Side-chain replacements in a nanobody designed against an Aliarcobacter butzleri outer membrane protein

The target was an outer membrane protein from Aliarcobacter butzleri, or possibly one domain of it: MKKTLLKLTTATFLVATMAQAEMVLSVQGTNVEYMNENANGVGISWGFEKTLENKIYSSITFDFDYADIKNQALTGYSGNLKLGYSPLKDLNIYAIGSALTQSYNTTAYGFGYGGGISYNITNSIGLQAEYKTHTMTANSYEYDTSIATAGLKYSF

The starting binder was this nanobody, numbered sequentially along the chain: QVQLVESGGGLVQAGGSLRLSCAASGSTFEIDAMGWYRQAPGKQRDFLAVILNTGLTNYADSVKGRFTISRDNAKNTAYLQMNSLKVEDTAVYYCAAYLGRRPGDRYWGQGTQVTVSS

Predicted structure:
Amino acid sequence: MKKTLLKLTTATFLVATMAQAEMVLSVQGTNVEYMNENANGVGISWGFEKTLENKIYSSITFDFDYADIKNQALTGYSGNLKLGYSPLKDLNIYAIGSALTQSYNTTAYGFGYGGGISYNITNSIGLQAEYKTHTMTANSYEYDTSIATAGLKYSF
Amino acid sequence: QVQLVESGGGLVQAGGSLRLSCAASGSTFEIDAMGWYRQAPGKQRDFLAVILNTGLTNYADSVKGRFTISRDNAKNTAYLQMNSLKVEDTAVYYCAAYLGRRPGDRYWGQGTQVTVSS
Repeated sequence: MKKTLLKLTTATFLVATMAQAEMVLSVQGTNVEYMNENANGVGISWGFEKTLENKIYSSITFDFDYADIKNQALTGYSGNLKLGYSPLKDLNIYAIGSALTQSYNTTAYGFGYGGGISYNITNSIGLQAEYKTHTMTANSYEYDTSIATAGLKYSF
Repeated sequence: QVQLVESGGGLVQAGGSLRLSCAASGSTFEIDAMGWYRQAPGKQRDFLAVILNTGLTNYADSVKGRFTISRDNAKNTAYLQMNSLKVEDTAVYYCAAYLGRRPGDRYWGQGTQVTVSS
């Protein structure tokens, strides 16, 4: 009970801290590697981000990605936790922990990691580039999948 | 109901080759993926390879470069070419077929024994 209460208190504090963060929306071009094929696609991301005065950057995002491989849709939904550092004003460099559900001819689930960089051009508009790789395990077949993204970030 | 029949198993010396076949029957729908697994005595069933109806493939690290999966969609048949066989490849080999995009729509064959002797 005490460990569960501490985890709930910690989660509540994180949510309250992120509630004071900026909302972000990104539109992205993507390149996904799936089953030894590469495909270009598009993606959207939404979530929250915050850079503290000590230059620690954090973010939580939810991504949807779409690509076409062999005339069949490849879709992905991911939840992402991002933690990093702002070494210069408007510049963020971060690591990503991620959970992914991905569908092609069957649905797969997995966990992954990656990294990214973003740069705010204005107070509201920035550039973002990321790379993530996931090991997909709890499904009918096992595989790794990777995605590179680049796009525009809107903060509000 | 989908029925899977494996064939091509048997006894082979280490370093040799063997080709397994898996014929699927009874499906009125295209089979989305076909795969191969193996189970050694006292062990869990291990994933080996999968091939999608689009021709995409994936392999377990333990068999990359030695095993090749292929399929003939017109015959609903998958093949596993096994080269450079080792004694540790000895197991019952199972075919699987996956219909639809939902987990759990998986059908298994009865298995075929592969024995690799030194």

Every structure and binding effect described here was predicted by computation, not measured.

The first trial replaced L to P at position 52 and R to D at position 101. With both, binding was expected to decrease relative to the reference, the best design so far. The binder's L52 (CDR2) had packed against target Y34, M35, Y104, N105 and Y141, while its R101 (CDR3) had hydrogen-bonded to the backbone of target Y104. The variant could not be placed reliably. Proline shortens the side chain and constrains the backbone, which may have disturbed CDR2.

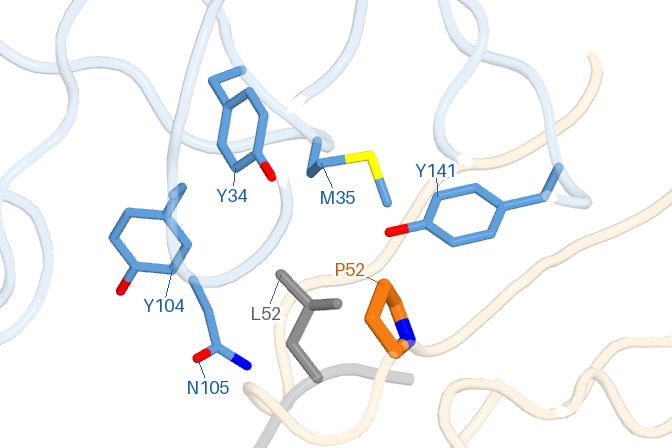
L to P at position 52 near target Y34, M35, Y104 and Y141, with the old side chain gray, the new one orange and target residues blue. Each close-up shows one of several predicted models, with close polar atoms joined by dashes; the text counts only contacts that most of the models share.

Trial 2 combined T to S at position 54, N to G at position 58 and Y to R at position 98. Against the reference, this likely lost heavily on binding. The binder's T54 had packed against target K70 and Y104 and hydrogen-bonded to the latter, its N58 had bonded to the backbone of target E142, and its Y98 had rested on target S140. No dependable pose emerged. Serine lacks threonine's methyl group and glycine has no side chain, so lost CDR2 contacts were a plausible cause.

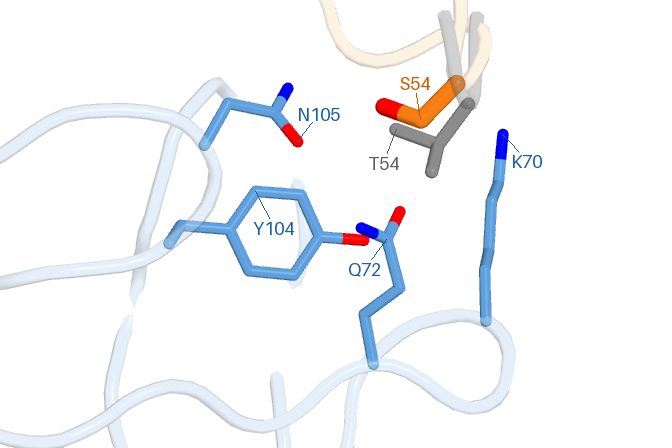
T to S at position 54 beside target K70, Q72, Y104 and N105.

Trial 3 made D to E at position 32, R to G at position 101 and R to S at position 102. Scoring suggested essentially unchanged binding. In CDR1, E32 still packed against target N105 but lacked the backbone hydrogen bond of D32. The binder's G101 gave up arginine's contacts with target Y104, N105 and T106 and, like S102, only grazed target N139. Neither arginine appeared essential.

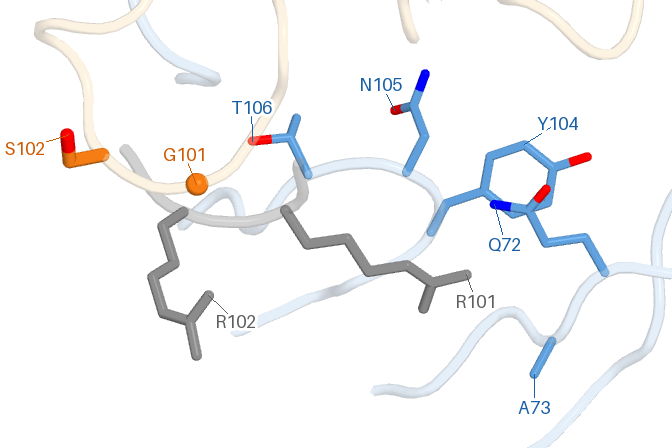
R to G at position 101 and R to S at position 102, with target Y104, N105 and T106.

Trial 4 introduced D to F at position 32, V to A at position 50 and L to F at position 56. Carrying these, the nanobody was probably a much weaker binder than the reference. Its V50 had lain against target Y141, and its L56 among target Y34, M35, E37, K70 and Y104. The model found no convincing arrangement. Alanine may have left a gap, or either new ring may have crowded its neighbors.

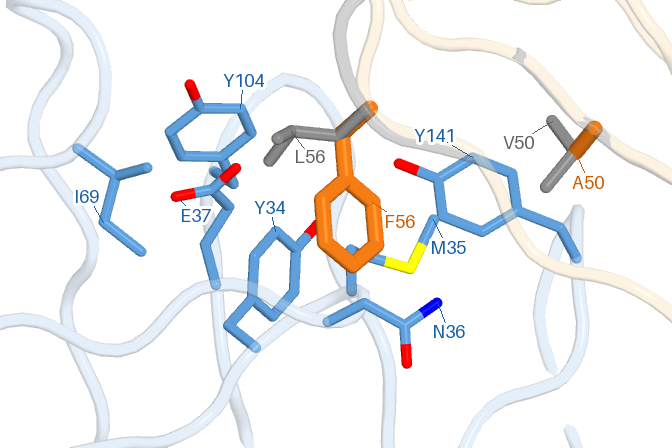
L to F at position 56 and V to A at position 50, laid onto the earlier pose near target Y34, M35, Y104 and Y141.

Trial 5 paired L to F at position 52 with N to Y at position 58. Binding was expected to fall sharply relative to the reference, and the pose became uncertain. A rigid ring may not have fitted the leucine's place among the target's tyrosines, and Y58 lacked the amide of the asparagine that had bonded to target E142.

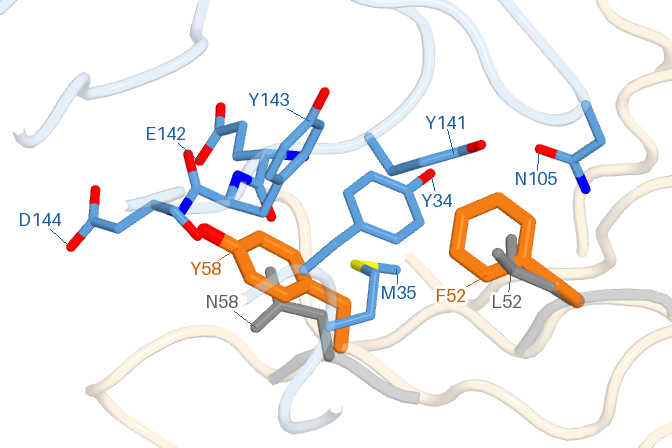
L to F at position 52 and N to Y at position 58, laid onto the earlier pose near target Y34, M35, Y141 and E142.

Trial 6 made D to F at position 32, L to Y at position 52 and Y to D at position 98. Against the reference, these likely lost on binding by a wide margin. No trustworthy complex was obtained. Bulk beside target N105, crowding at the leucine's site or lost packing on target S140 could each have contributed.

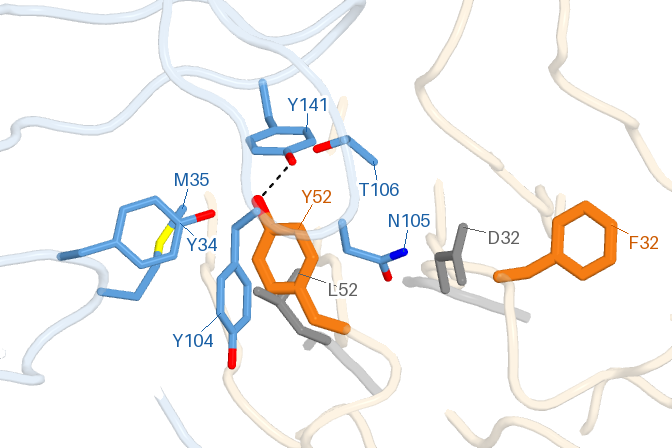
L to Y at position 52 and D to F at position 32, with target Y34, Y104, N105 and Y141.

Trial 7 combined T to V at position 54 with L to R at position 56. Scoring suggested far poorer binding, with no settled pose. Valine resembles threonine in shape but lacks the hydroxyl, so it could not make a side-chain hydrogen bond to target Y104. Arginine brought a positive charge to a partly hydrophobic site that included target K70, a mismatch that nearby target E37 may not have offset.

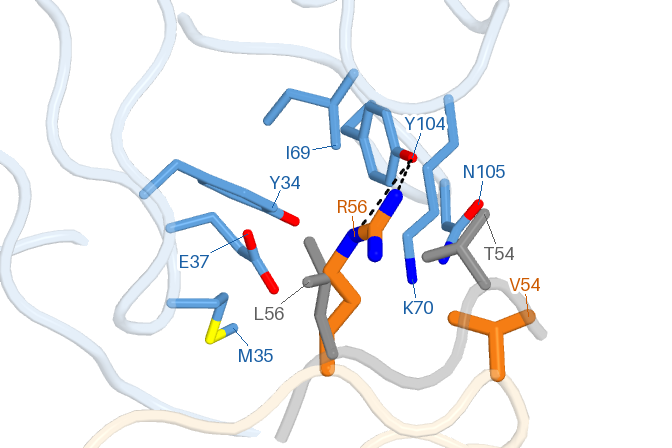
L to R at position 56 and T to V at position 54, with target Y34, E37, K70 and Y104.

Trial 8 made only L to A at position 52. Carrying it, the nanobody was probably a much weaker binder than the reference, and it could no longer be positioned with confidence. Alanine presumably could not fill the space among target Y34, M35, Y104 and Y141. Together with the proline and aromatic variants, this suggested a need for leucine's size and shape.

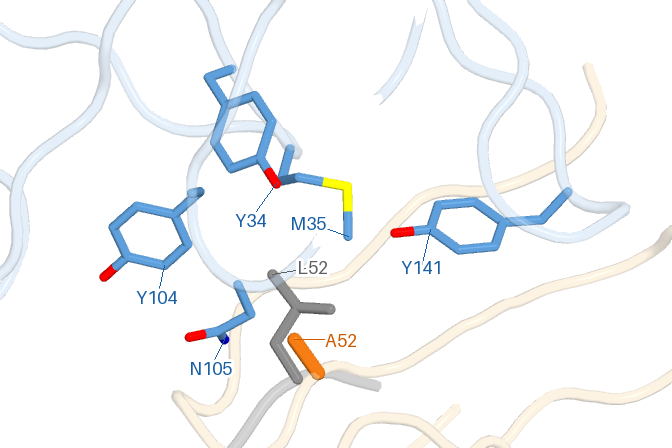
L to A at position 52 among target Y34, M35, Y104, N105 and Y141.

Trial 9 made R to D at position 101 alone. Binding was expected to increase relative to the reference. Where arginine had reached the backbone of target Y104, aspartate packed against target T106 and T107 and hydrogen-bonded to both the backbone and side chain of T107. A short hydrogen-bond acceptor seemed to suit this threonine, which also pointed to the proline as the liability in trial 1. The variant became the reference.

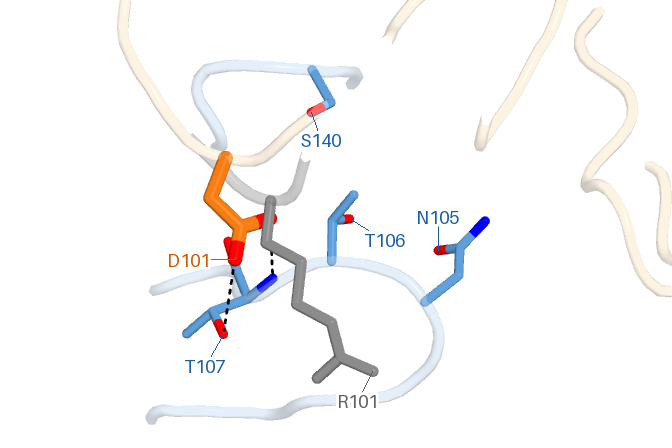
R to D at position 101 near target N105, T106 and T107, with the old binder laid onto the new pose.

Trial 10 introduced D to Y at position 32, L to F at position 52 and G to R at position 100. Against the reference, these likely lost badly on binding, and no credible pose remained. The binder's D32 had contacted target N105 and T106, and its G100 had brushed T106. Every replacement added bulk, so crowding was a reasonable inference, although its source was not isolated.

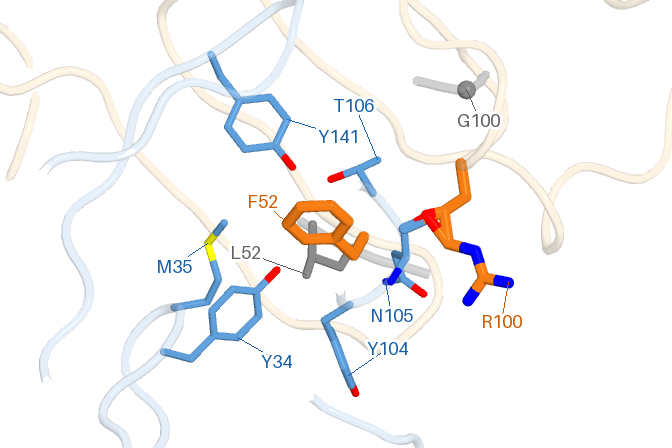
L to F at position 52 and G to R at position 100, with target Y34, Y104, N105 and T106.

Trial 11 made P to I at position 103, in CDR3. Scoring suggested about the same binding. Proline had packed against target N139, whereas isoleucine made no lasting contact, and the binder's D101 lost its packing on target T106 and its bonds to T107. The contacts did not explain the level result, and the reference was kept.

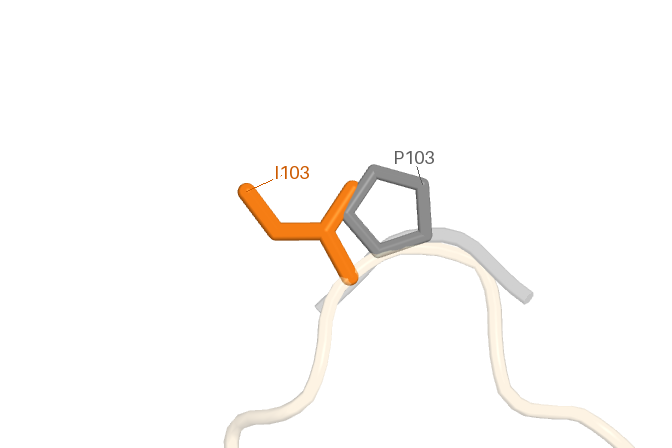
P to I at position 103, with the old binder laid onto the new pose and no target residue close enough to draw.

Trial 12 paired N to D at position 53 with T to W at position 57, both in CDR2. Carrying them, the nanobody was probably a stronger binder than the reference. Position 53 only skimmed target N105 before and after. The binder's W57 kept threonine's backbone hydrogen bond to target N36 and added packing and a backbone-to-backbone bond with that residue. The broad indole ring may have steadied the two loops against each other. Both replacements were carried forward.

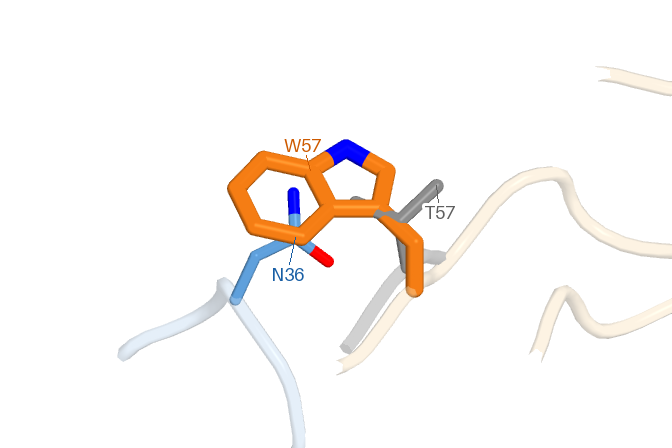
T to W at position 57 beside target N36.

Trial 13 combined D to Q at position 53, Y to N at position 98 and D to N at position 101. Binding was expected to increase relative to the reference. The binder's Q53 made no persistent contact, and its N101 preserved aspartate's bonds to target T107, so these needed no negative charge. Its N98 gave up tyrosine's packing on target N139 and Y141, kept a hydrogen bond to S140 and added one to T106. Meanwhile, binder A33 came to rest on target Y141, and binder D32 exchanged its backbone bond to target N105 for side-chain bonds to N105 and T106. A smaller residue at 98 may have allowed a closer fit, but no replacement could be credited individually. This became the reference.

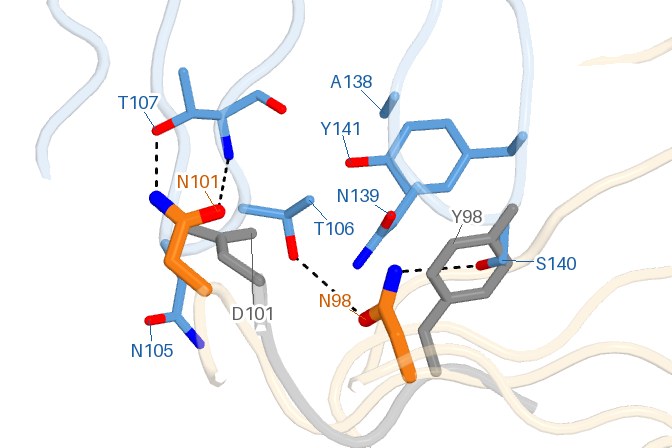
Y to N at position 98 and D to N at position 101, with target T106, T107, N139, S140 and Y141.

Trial 14 made Q to D at position 53 and W to T at position 57. Against the reference, the pair likely lost on binding. The binder's D53 lay just within reach of target Q72 and N105, and its T57 retained only the original backbone bond to target N36. CDR3 gained contacts with target N139, but packing on target M35, K70 and N105 was reduced.

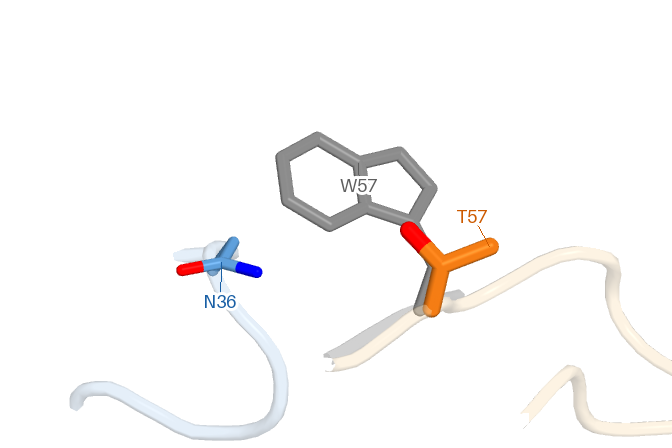
W to T at position 57, shown with target N36.

Trial 15 made W to T at position 57 alone. Scoring suggested poorer binding. The packing and backbone-to-backbone bond with target N36 disappeared again, binder V50 left target M35, and binder N98 traded its bond to target T106 for contacts with N139. This isolated a predicted benefit of tryptophan and supported it as the main contributor in trial 12.

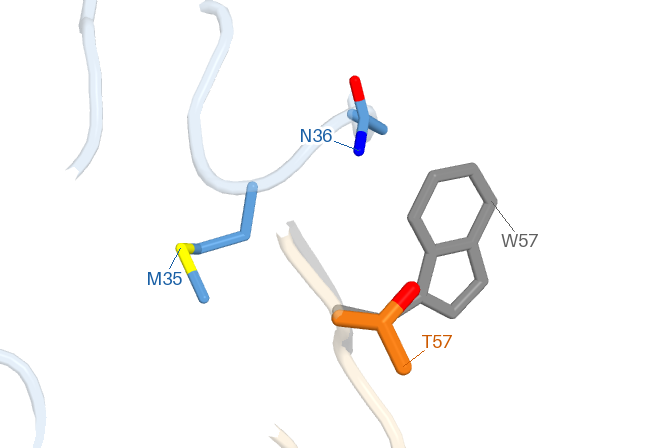
W to T at position 57 next to target M35 and N36.

Trial 16 paired D to S at position 32 with L to A at position 56. Carrying both, the nanobody was probably a far weaker binder than the reference, and its placement was unresolved. The binder's L56 had spanned target Y34, M35, E37, I69, K70 and Y104, a surface alanine could hardly cover. Serine may also have failed to reproduce aspartate's bonds to target N105 and T106.

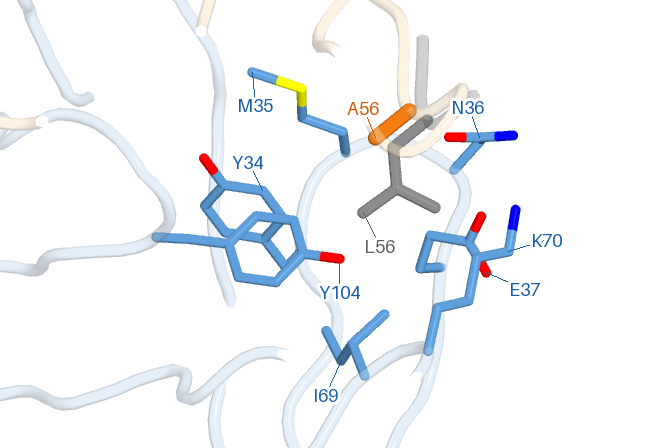
L to A at position 56 among target Y34, M35, E37, I69, K70 and Y104.

Trial 17 introduced G to S at position 100, N to D at position 101 and R to N at position 106. Binding was expected to stay roughly level with the reference. The binder's S100 scarcely met target N105, and its N106 kept arginine's contacts with target N139 but not S140. Its D101 had no stable contact, although aspartate had bonded to target T107 in trial 9, and its N98 lost the bond to target T106. A new bond from the backbone of binder G104 to target N139 may have partly compensated. The reference was retained.

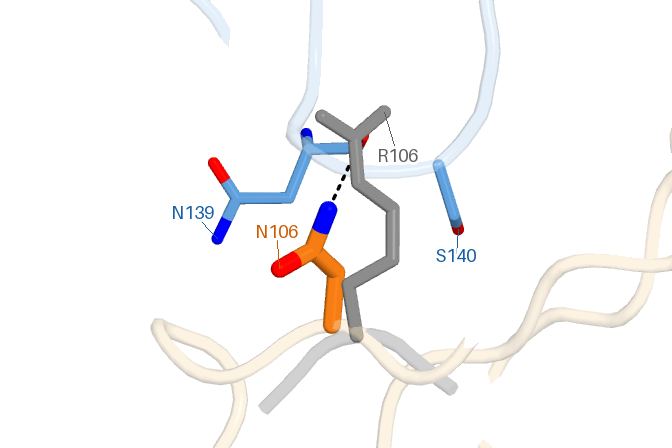
R to N at position 106 beside target N139 and S140.

The best design overall came from trial 13. It differed from the start by N to Q at position 53, T to W at position 57, Y to N at position 98 and R to N at position 101, and was predicted to bind far better, with a confidently modelled interface. Its sequence was: QVQLVESGGGLVQAGGSLRLSCAASGSTFEIDAMGWYRQAPGKQRDFLAVILQTGLWNYADSVKGRFTISRDNAKNTAYLQMNSLKVEDTAVYYCAANLGNRPGDRYWGQGTQVTVSS

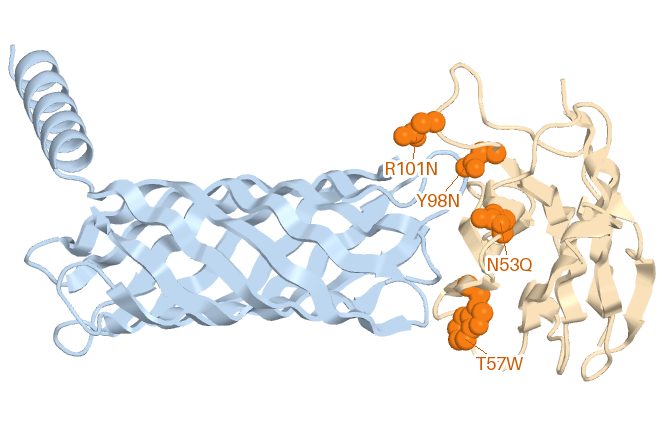
The whole final complex, with the target pale blue, the binder pale orange and side chains that differ from the start as orange spheres.

The predictions favored a CDR2 fitted closely to the surface around target Y34, M35, Y104 and Y141. This meant leucine at binder positions 52 and 56, threonine at 54 for packing and hydrogen bonding to target Y104, tryptophan at 57 against target N36, and asparagine at 58 for the backbone of target E142. Binder A33, F47 and V50 also packed on target Y141, and framework Y37 bonded to the backbone of target S140. Every variant that shrank, enlarged or charged either leucine was predicted to bind worse, although only alanine at 52 was tested alone.

Along the target's polar stretches, N105 to T107 and N139 to S140, the predictions favored short hydrogen-bonding side chains: aspartate at binder position 32, asparagine at 98, and asparagine or aspartate at 101. These contacts shifted between variants, and binder positions 102, 103 and 106 appeared tolerant of the replacements tried. The changes to avoid were chiefly those at the two leucines and the loss of W57 and, less certainly because they never occurred alone, aromatic rings at 32, charged residues at 98 and replacements of T54 or N58.